Tuning a nanobody against a bacterial flavodoxin reductase

The starting design is a nanobody that sits against a loop and the adjoining helix of a bacterial protein from flavodoxin reductase (ferredoxin-NADPH reductase) family 1, possibly a single domain of it. Every structure and every change in binding described here is a computer prediction, and none has been observed in an experiment.

The target: MDHVLSTARAQGWPEDRLHYEFFGTVVVKTDQDQSFRVKLASSGRIILVPQEKTVVQALAAAGVEVPTSCEQGVCGTCLTRVLEGEPDHKDFYLTTAEQAANDQFMPCCSRSKSPMLVLDL

The starting nanobody: QVQLQESGGGLVQPGGSLRLSCAASGDTTGIHIVGWYRQAPGHQRELVAVKKDDGRTMYTESVKGRFTISRDNARKMVYLQMNSLKPEDTAVYYCNALQALRRGGERRDYYYWGQGTQVTVSS

Backbone model:
């Protein structure tokens, strides 16, 4: 899990939005992203993807590994089939038509418009 | 087949500008990502900029606001405008394209790379 943000540690933000100080690293949240859940079709496990983590990171924290290479949405290595739900596509790898079909997504960078995605994992 | 050829590299002083060009030849149907990567001696090749067929772009953080990727489909050209160049921008720059074609109902990916063009920013 190599998503490392520049720390905003001790910057004194109003309304302290830093819920991750116990990690020793401050993660800057984006207001545009929402938490959501993923369900693994194979086991029925439901995993929370918090605002500050990618799907790959949340899966890794739960002990589920997805292959990655670039982790920038350009290489296709993490491509994952979506059985239900509506991804929020942020990748470059899929063509526009493939993104619109919503039957696959890139968990290294993409998120969800729906409250849950059911993944073929 | 697609071939990519870079040009426009060279020696430039800090603060200077260069425009890299990448000419694509052959059948470019299905190229939906174009990009620029760079590799300095002793380092891994890193993404600099990509542009998707829907117009979205992404840049590595160290070049945001200084570099601009653009594409001219009619001329089969990809460009990288590099402004406010720094010594740390010194590298070989490679043009890259991803062609996604369907053969037998399945998507096939073809990755193309140019030979590279040297950019040297003297301190």
């Amino acid at each position: 899990m190599d998503h490392v943000l520049s720390t905003a540690r001790a910057q004194g933000w109003p309304e302290d939005r830093l819920h991750y100080e116990f990690f020793g690293t401050v993660v800057v949240k984006t207001d545009q992203d929402q938490s959501f859940r993923v369900k693994l079709a194979s086991s029925g496990r439901i995993i929370l993807v918090p605002q500050e983590k990618t799907v790959v990171q949340a899966l890794a924290a739960a002990g589920v590994e997805v292959p990655t290479s670039c982790e920038q949405g350009v290489c296709g290595t993490c491509l994952t089939r979506v059985l239900e739900g509506e991804p929020d596509h942020k990748d470059f790898y899929l063509t526009t038509a493939e993104q619109a079909a919503n039957d696959q997504f890139m968990p290294c960078c993409s998120r969800s418009k729906s409250p849950m995605l059911v993944l073929d994992l | 087949q697609v071939q990519l050829q870079e040009s426009g590299g060279g020696l430039v002083q800090p603060g200077g500008s260069l425009r890299l060009s990448c000419a694509a030849s052959g059948d470019t149907t299905g190229i939906h990502i174009v990009g620029w990567y760079r590799q300095a001696p002793g380092h891994q090749r890193e993404l600099v900029a990509v542009k998707k067929d829907d117009g979205r772009t992404m840049y590595t953080e160290s070049v945001k606001g200084r570099f601009t990727i653009s594409r001219d489909n009619a001329r089969k050209m990809v460009y990288l405008q590099m402004n406010s160049l720094k010594p740390e921008d010194t590298a070989v720059y490679y043009c890259n394209a991803l062609q996604a074609l369907r053969r037998g109902g399945e998507r096939r990916d073809y990755y193309y790379w140019g030979q590279g063009t040297q950019v040297t920013v003297s301190s």

Residues are numbered sequentially along each chain, with no antibody numbering scheme. The nanobody's Ile33 in CDR1 and Val50, Lys52, Arg56 and Met58 in CDR2 gather around the target's Phe92. In CDR3, Leu98, Arg107 and Asp109 rest against the target's Tyr93, while Arg102 and Arg107 form salt bridges with the target's Glu98. Every swap below is in the nanobody, and each mutant is compared with the reference, the best design up to that point.

We begin with threonine 57 to aspartate, in CDR2, where the threonine only grazes the target's Phe92. The predicted effect is positive, and this mutant becomes the reference. The aspartate is just as peripheral, and the nanobody even loses contacts from Lys52 to the backbone of the target's Leu94 and from Met58 to the target's Gln72. The contacts do not explain the gain.

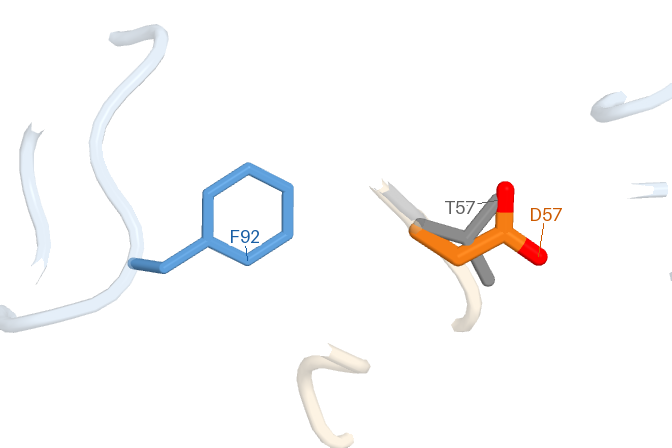
Threonine 57 to aspartate near the target's Phe92, with the old side chain in gray, the new one in orange and target residues in blue. In every panel, a dashed line is a polar contact in that particular model; the description keeps to bonds found in a majority of the models.

Next is lysine 52 to arginine. This CDR2 lysine lies against the target's Phe92 and Thr95 and hydrogen bonds to its Thr96. The mutant is predicted to bind more weakly and is set aside. Arginine keeps the Phe92 and Thr96 contacts and trades Thr95 for a bond to the target's Leu94 backbone. The nanobody's His32 gains backbone bonds, while its Arg107 stops resting on the target's Glu98, a mixed picture with no clear cause.

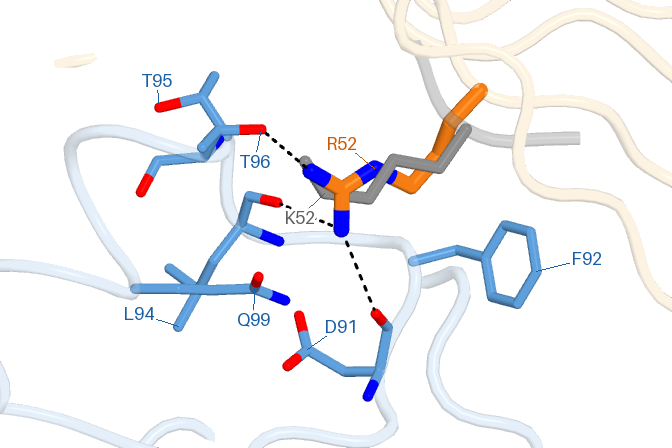
Lysine 52 to arginine among the target's Asp91, Phe92, Leu94, Thr95 and Thr96.

Methionine 58 to glycine removes a CDR2 side chain that leans on the target's Phe92. It comes out behind in the prediction. Glycine hardly reaches the ring, and the lost hydrophobic cover probably outweighs the bond that the nanobody's Lys52 regains with the target's Leu94 backbone.

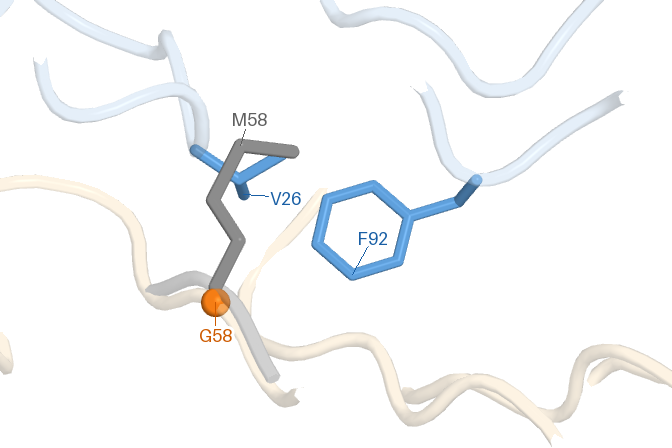
Methionine 58 to glycine, with the target's Val26 and Phe92.

Glycine 55 to histidine is paired with arginine 102 to histidine. The CDR2 glycine has no lasting target contact, and the arginine forms a salt bridge with the target's Glu98. The predicted effect is negative. The nanobody shifts, His55 finds no steady partner, and His102 offers Glu98 a hydrogen bond in place of the salt bridge. Either swap could be responsible.

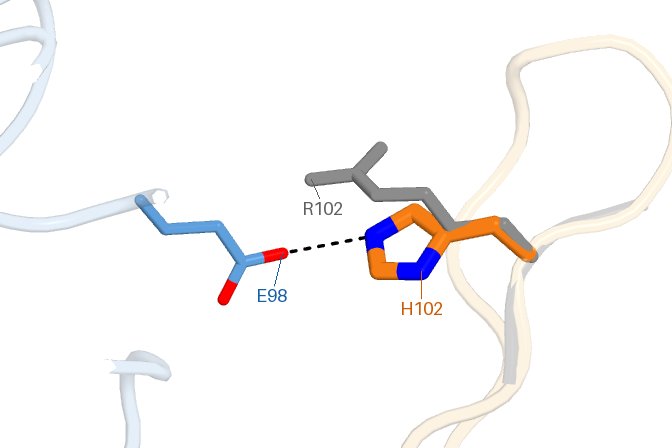
Arginine 102 to histidine beside the target's Glu98.

Another pair is isoleucine 33 to valine and aspartate 109 to glutamate. The isoleucine touches the target's Phe92, and the aspartate lies against its Tyr93 and hydrogen bonds to it. This mutant is predicted to bind more tightly and becomes the reference. Both new residues keep those contacts, and the nanobody's Arg107 adds a bond to the Tyr93 side chain. The longer glutamate may arrange this polar cluster better, though the valine could contribute too.

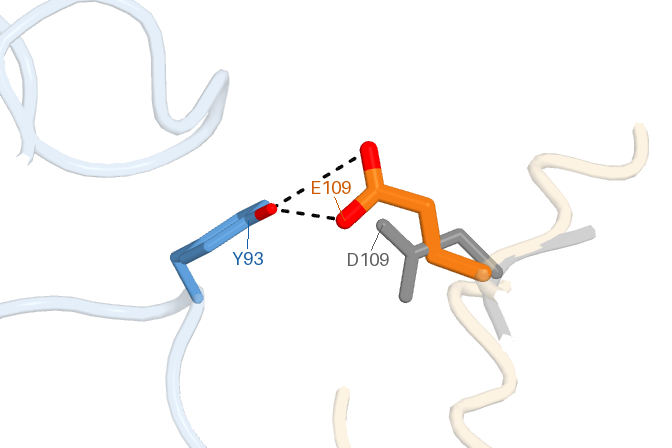
Aspartate 109 to glutamate beside the target's Tyr93.

Now methionine 58 to leucine, leucine 98 to methionine and glutamate 109 to tryptophan come together. The methionine touches the target's Val28 and Phe92, while the other two meet its Tyr93, the glutamate with a hydrogen bond. The mutant falls far behind in the prediction. Leu58 keeps only Phe92, and Met98 stays on Tyr93. Trp109 also touches Tyr93 but bonds to the target's Glu98 instead, the pose shifts, and the nanobody's Arg107 lets go of Tyr93 entirely. The bulky tryptophan may disrupt the cluster, although it is not tested alone.

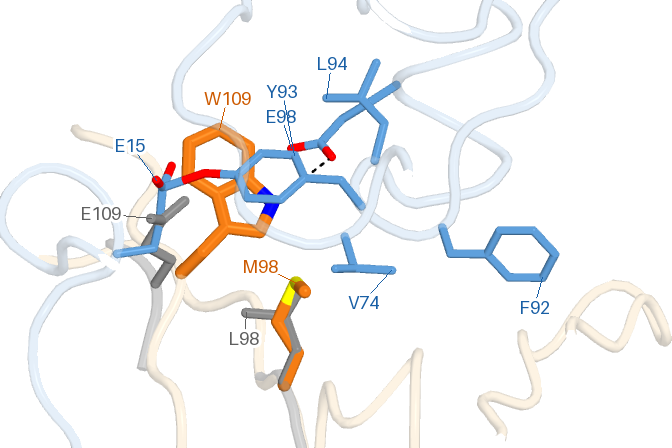
Glutamate 109 to tryptophan and leucine 98 to methionine, around the target's Phe92, Tyr93 and Glu98.

A run of CDR2 turns aromatic with arginine 56 to tyrosine, aspartate 57 to phenylalanine and methionine 58 to phenylalanine. The arginine touches the target's Lys90 and Phe92 and bonds to the backbone of its Lys90 and Asp91. The aspartate skims Phe92, and the methionine covers Phe92 and Val28. Binding is predicted to weaken. Tyr56 keeps the packing without the backbone bonds, Phe57 remains peripheral, and Phe58 retains only Phe92. In the shifted pose, the nanobody's Lys52 also loses its bond to the target's Thr96. The rings seem a poor trade for those hydrogen bonds.

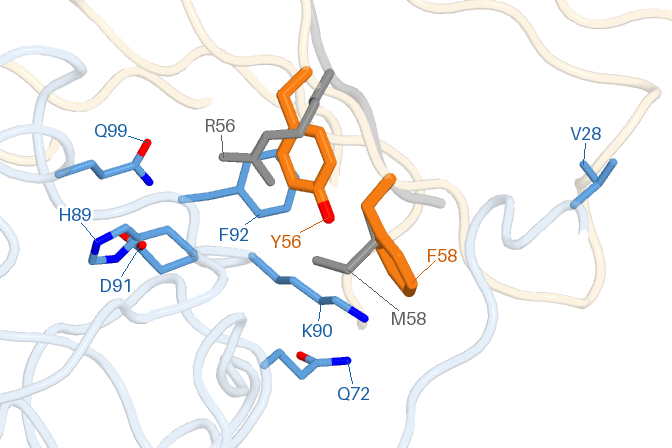
Arginine 56 to tyrosine and methionine 58 to phenylalanine, near the target's Val28, Lys90, Asp91 and Phe92.

Aspartate 53 to tryptophan replaces a CDR2 residue that hydrogen bonds to the target's Thr96. The predicted effect is strongly negative. Tryptophan makes no steady contact, the nanobody moves, and its Arg56 loses its hold on the target's Lys90 and Asp91. The small hydrogen-bond acceptor probably helps position the whole loop.

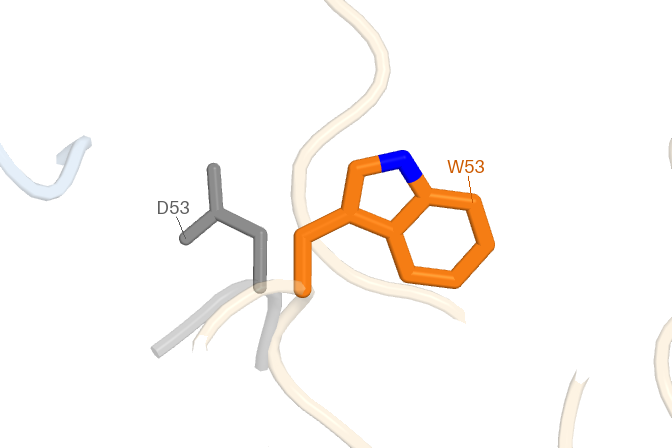
Aspartate 53 to tryptophan, with no target residue near enough to draw.

The next mutant combines valine 33 to leucine, valine 50 to alanine and tyrosine 111 to glycine. Both valines touch the target's Phe92, and the CDR3 tyrosine bonds to the backbone of its Val74. The mutant is predicted to bind far more weakly. The model cannot place it with confidence, so there are no new contacts to read. Reshaping the Phe92 pocket while removing an outer anchor may be too much at once.

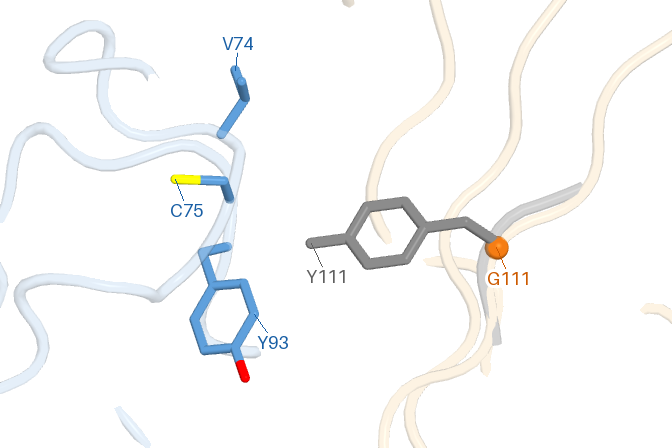
Tyrosine 111 to glycine, overlaid on the reference pose, with the target's Val74, Cys75 and Tyr93.

In CDR3, leucine 98 to isoleucine accompanies arginine 102 to serine. The leucine rests on the target's Tyr93, and the arginine pairs with its Glu98. The prediction puts this mutant well behind. The pose shifts, Ile98 leaves Tyr93 and only brushes the target's Val74 and Phe92, and Ser102 has no stable partner. Isoleucine's earlier branch and serine's short reach could each matter.

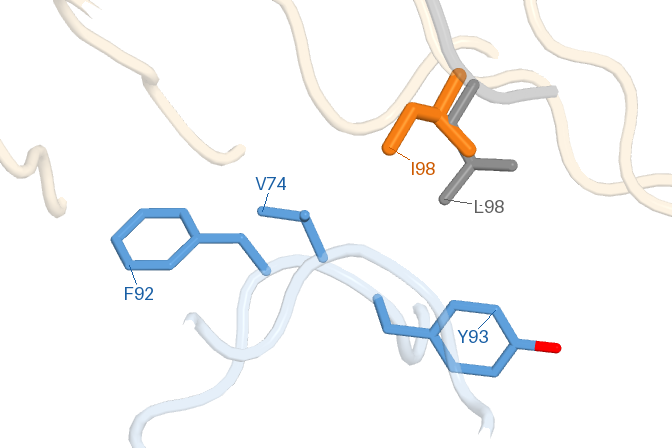
Leucine 98 to isoleucine, with the target's Val74, Phe92 and Tyr93.

Valine 50 to tyrosine enlarges one of the side chains against the target's Phe92. The predicted effect is negative and large. Tyrosine touches both Phe92 and the target's Val74, but the nanobody shifts and its framework Leu47 comes off the target's Gln72. The pocket probably lacks room for another ring.

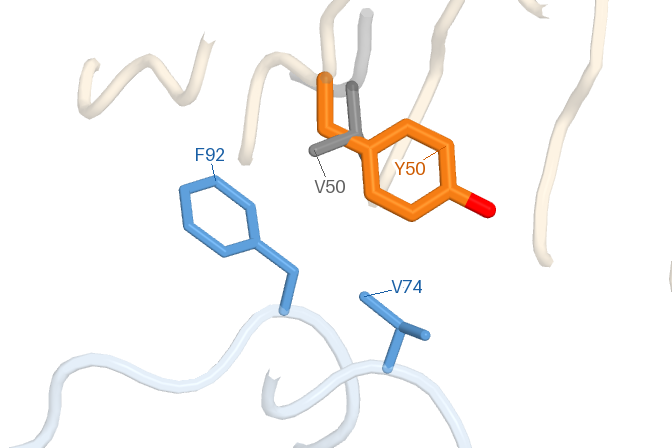
Valine 50 to tyrosine, with the target's Val74 and Phe92.

Aspartate 54 to valine alters a CDR2 residue in only glancing contact with the target's Thr96 and Gln99. It comes out behind in the prediction. Valine still skims Thr96, but the nanobody's Lys52 and Asp53 lose their bonds to that threonine, and its Arg56 loses its bond to the target's Lys90 backbone. Asp54 may work indirectly, by holding its neighbors in place.

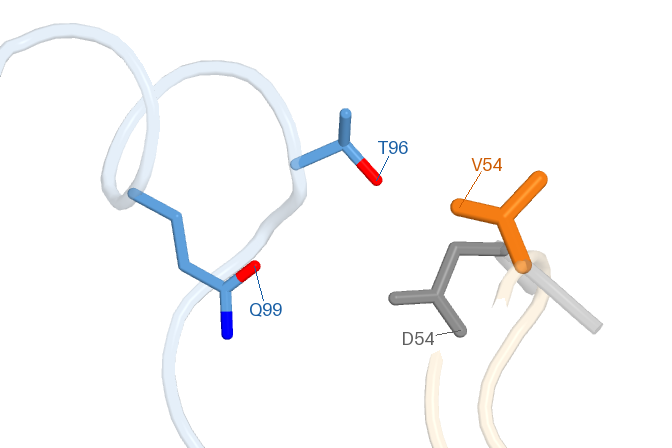
Aspartate 54 to valine, near the target's Thr96 and Gln99.

Aspartate 53 to serine revisits the residue that bonds to the target's Thr96. This mutant is predicted to bind more weakly. Serine scarcely reaches Thr96 and the pose shifts, though the nanobody's Tyr111 gains a bond to the target's Cys75 backbone. With both tryptophan and serine falling short, aspartate's particular reach and charge appear to matter.

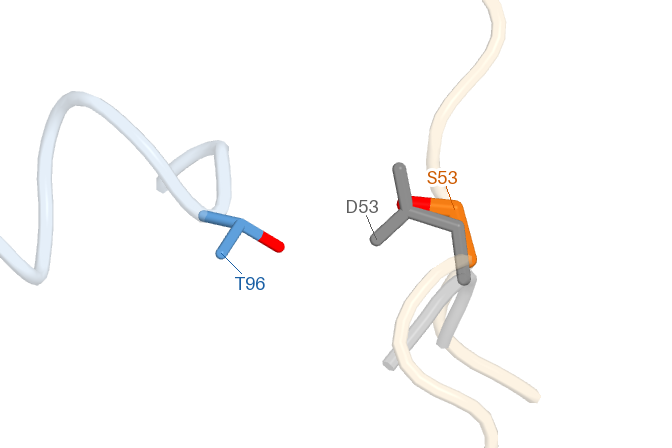
Aspartate 53 to serine, beside the target's Thr96.

In CDR1, histidine 32 to tyrosine goes with valine 33 to methionine. The histidine bonds to the backbone of the target's Tyr93 and touches its Thr95, while the valine meets its Phe92. Predicted binding is much weaker. Tyr32 still touches Thr95 and Met33 still touches Phe92, but the backbone bond is gone and the nanobody takes a different pose. The lost bond, the added bulk or both may be to blame.

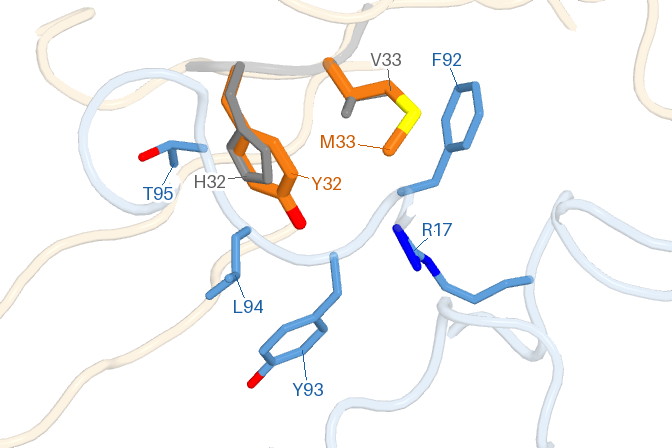
Histidine 32 to tyrosine and valine 33 to methionine, with the target's Phe92, Tyr93 and Thr95.

Tyrosine 59 to phenylalanine removes a hydroxyl from a CDR2 residue with no steady target contact. The predicted effect is neutral, and the reference stays. Despite a shift in pose, phenylalanine makes no steady contact either, so the hydroxyl seems dispensable.

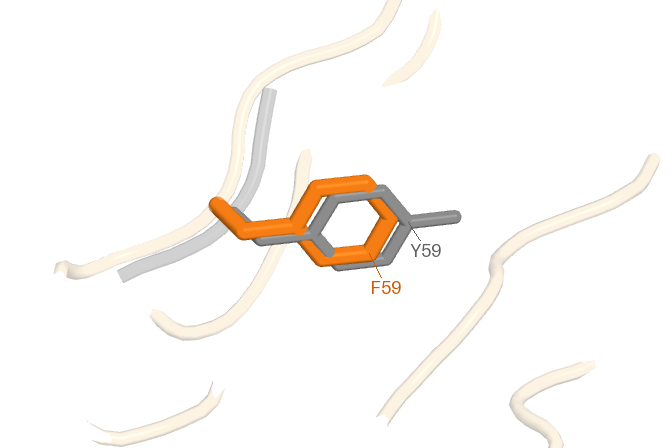
Tyrosine 59 to phenylalanine, with no target residue within drawing distance.

Lysine 52 to arginine returns, this time with arginine 102 to tyrosine and tyrosine 111 to arginine. The lysine touches the target's Phe92 and bonds to its Thr96, the arginine pairs with its Glu98, and the tyrosine bonds to its Val74 backbone. The mutant comes out ahead in the prediction and becomes the reference. Arg52 keeps the lysine's contacts and adds a salt bridge to the target's Asp91 and bonds to the backbone of Asp91 and Leu94. Tyr102 hydrogen bonds to Glu98, and Arg111 keeps the Val74 bond. The nanobody's Arg56 moves from the target's Lys90 and Asp91 to its His89 backbone. The new salt bridge is a plausible contributor, but Arg52 alone fell behind in an earlier reference, so the credit belongs to the combination.

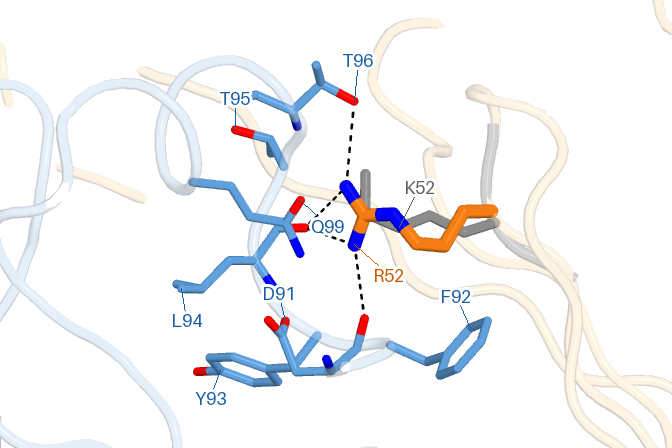
Lysine 52 to arginine, with the target's Asp91, Phe92, Leu94 and Thr96.

Lysine 51 to glutamine changes a CDR2 residue at the very edge of the target's Phe92. Predicted binding is about the same, and the swap is not kept. Glutamine is equally peripheral, which suggests that the charge here matters little.

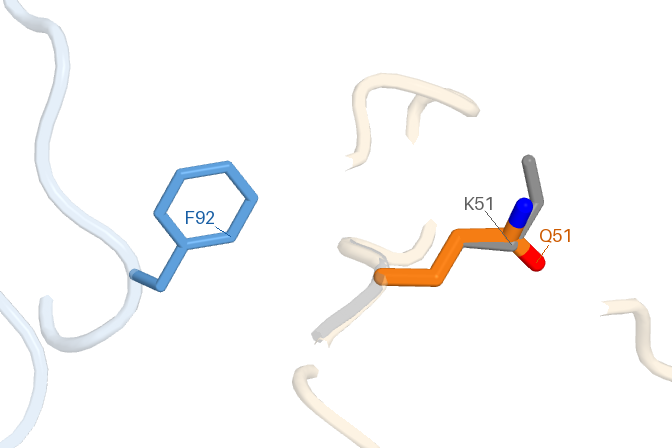
Lysine 51 to glutamine, near the target's Phe92.

Histidine 32 to phenylalanine comes with valine 50 to leucine and aspartate 57 to proline. The histidine bonds to the target's Tyr93 backbone and touches its Thr95, the valine sits against its Phe92, and the aspartate grazes that ring. The predicted effect is negative. Phe32 lies along the target's Tyr93, Leu94 and Thr95 but cannot make the backbone bond, although the nanobody's Arg107 gains one to Tyr93. Leu50 and Pro57 keep their predecessors' contacts. The lost histidine bond, a crowded pocket or a stiffened loop could each explain the result.

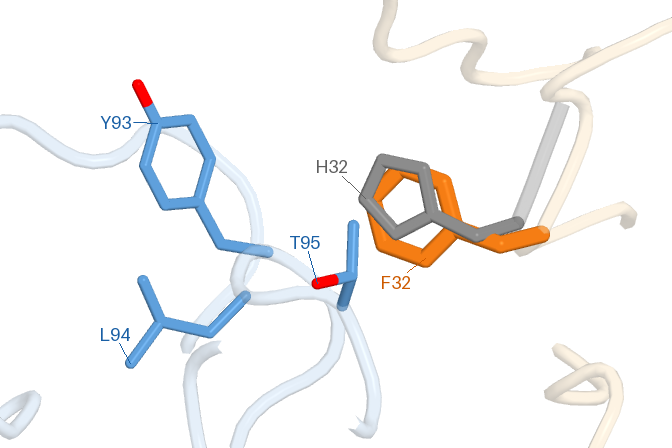
Histidine 32 to phenylalanine, along the target's Tyr93, Leu94 and Thr95.

The best design overall carries Val33, Arg52, Asp57, Tyr102, Glu109 and Arg111. It is predicted to bind far more tightly than the start, and its interface is modelled with confidence.

Its sequence: QVQLQESGGGLVQPGGSLRLSCAASGDTTGIHVVGWYRQAPGHQRELVAVKRDDGRDMYTESVKGRFTISRDNARKMVYLQMNSLKPEDTAVYYCNALQALYRGGERREYRYWGQGTQVTVSS

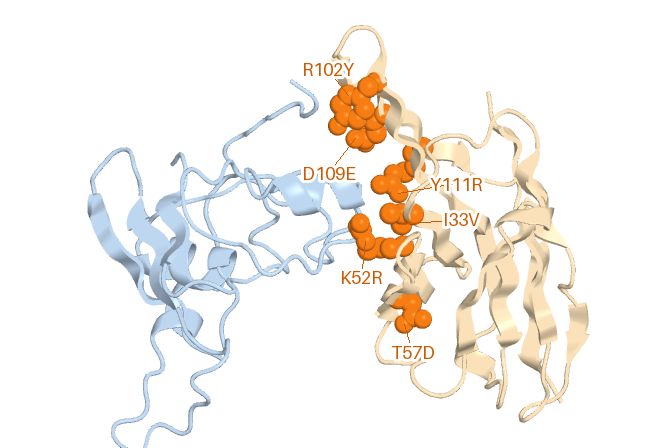
The final complex, with the target in pale blue, the nanobody in pale orange and the side chains that differ from the start as orange spheres.

The predictions favor a snug, moderately sized hydrophobic pocket for the target's Phe92, built from the nanobody's Val33, Val50 and Met58. For the target's Tyr93, they favor Leu98 against the ring, Arg107 and Glu109 bonding to the side chain, and His32 bonding to the backbone. Around the target's Asp91 and Thr96 they favor a polar CDR2, with aspartates at 53 and 54, arginine at 56 and, in the final combination, arginine at 52. At the edges, they favor long hydrogen-bond donors at 102 and 111, reaching the target's Glu98 and Val74 backbone, with Arg107 supplying a salt bridge to Glu98.

The clearest things to avoid, by these predictions, are a large ring at nanobody position 50 or 53, a serine at 53, a valine at 54 and a glycine at 58. Mutants with larger residues at 32, 33 or a tryptophan at 109 also fall behind, though only in combinations. Positions 51 and 59 tolerate the mild swaps tried. Throughout, extra bulk tends to be a poor substitute for a well-placed hydrogen bond.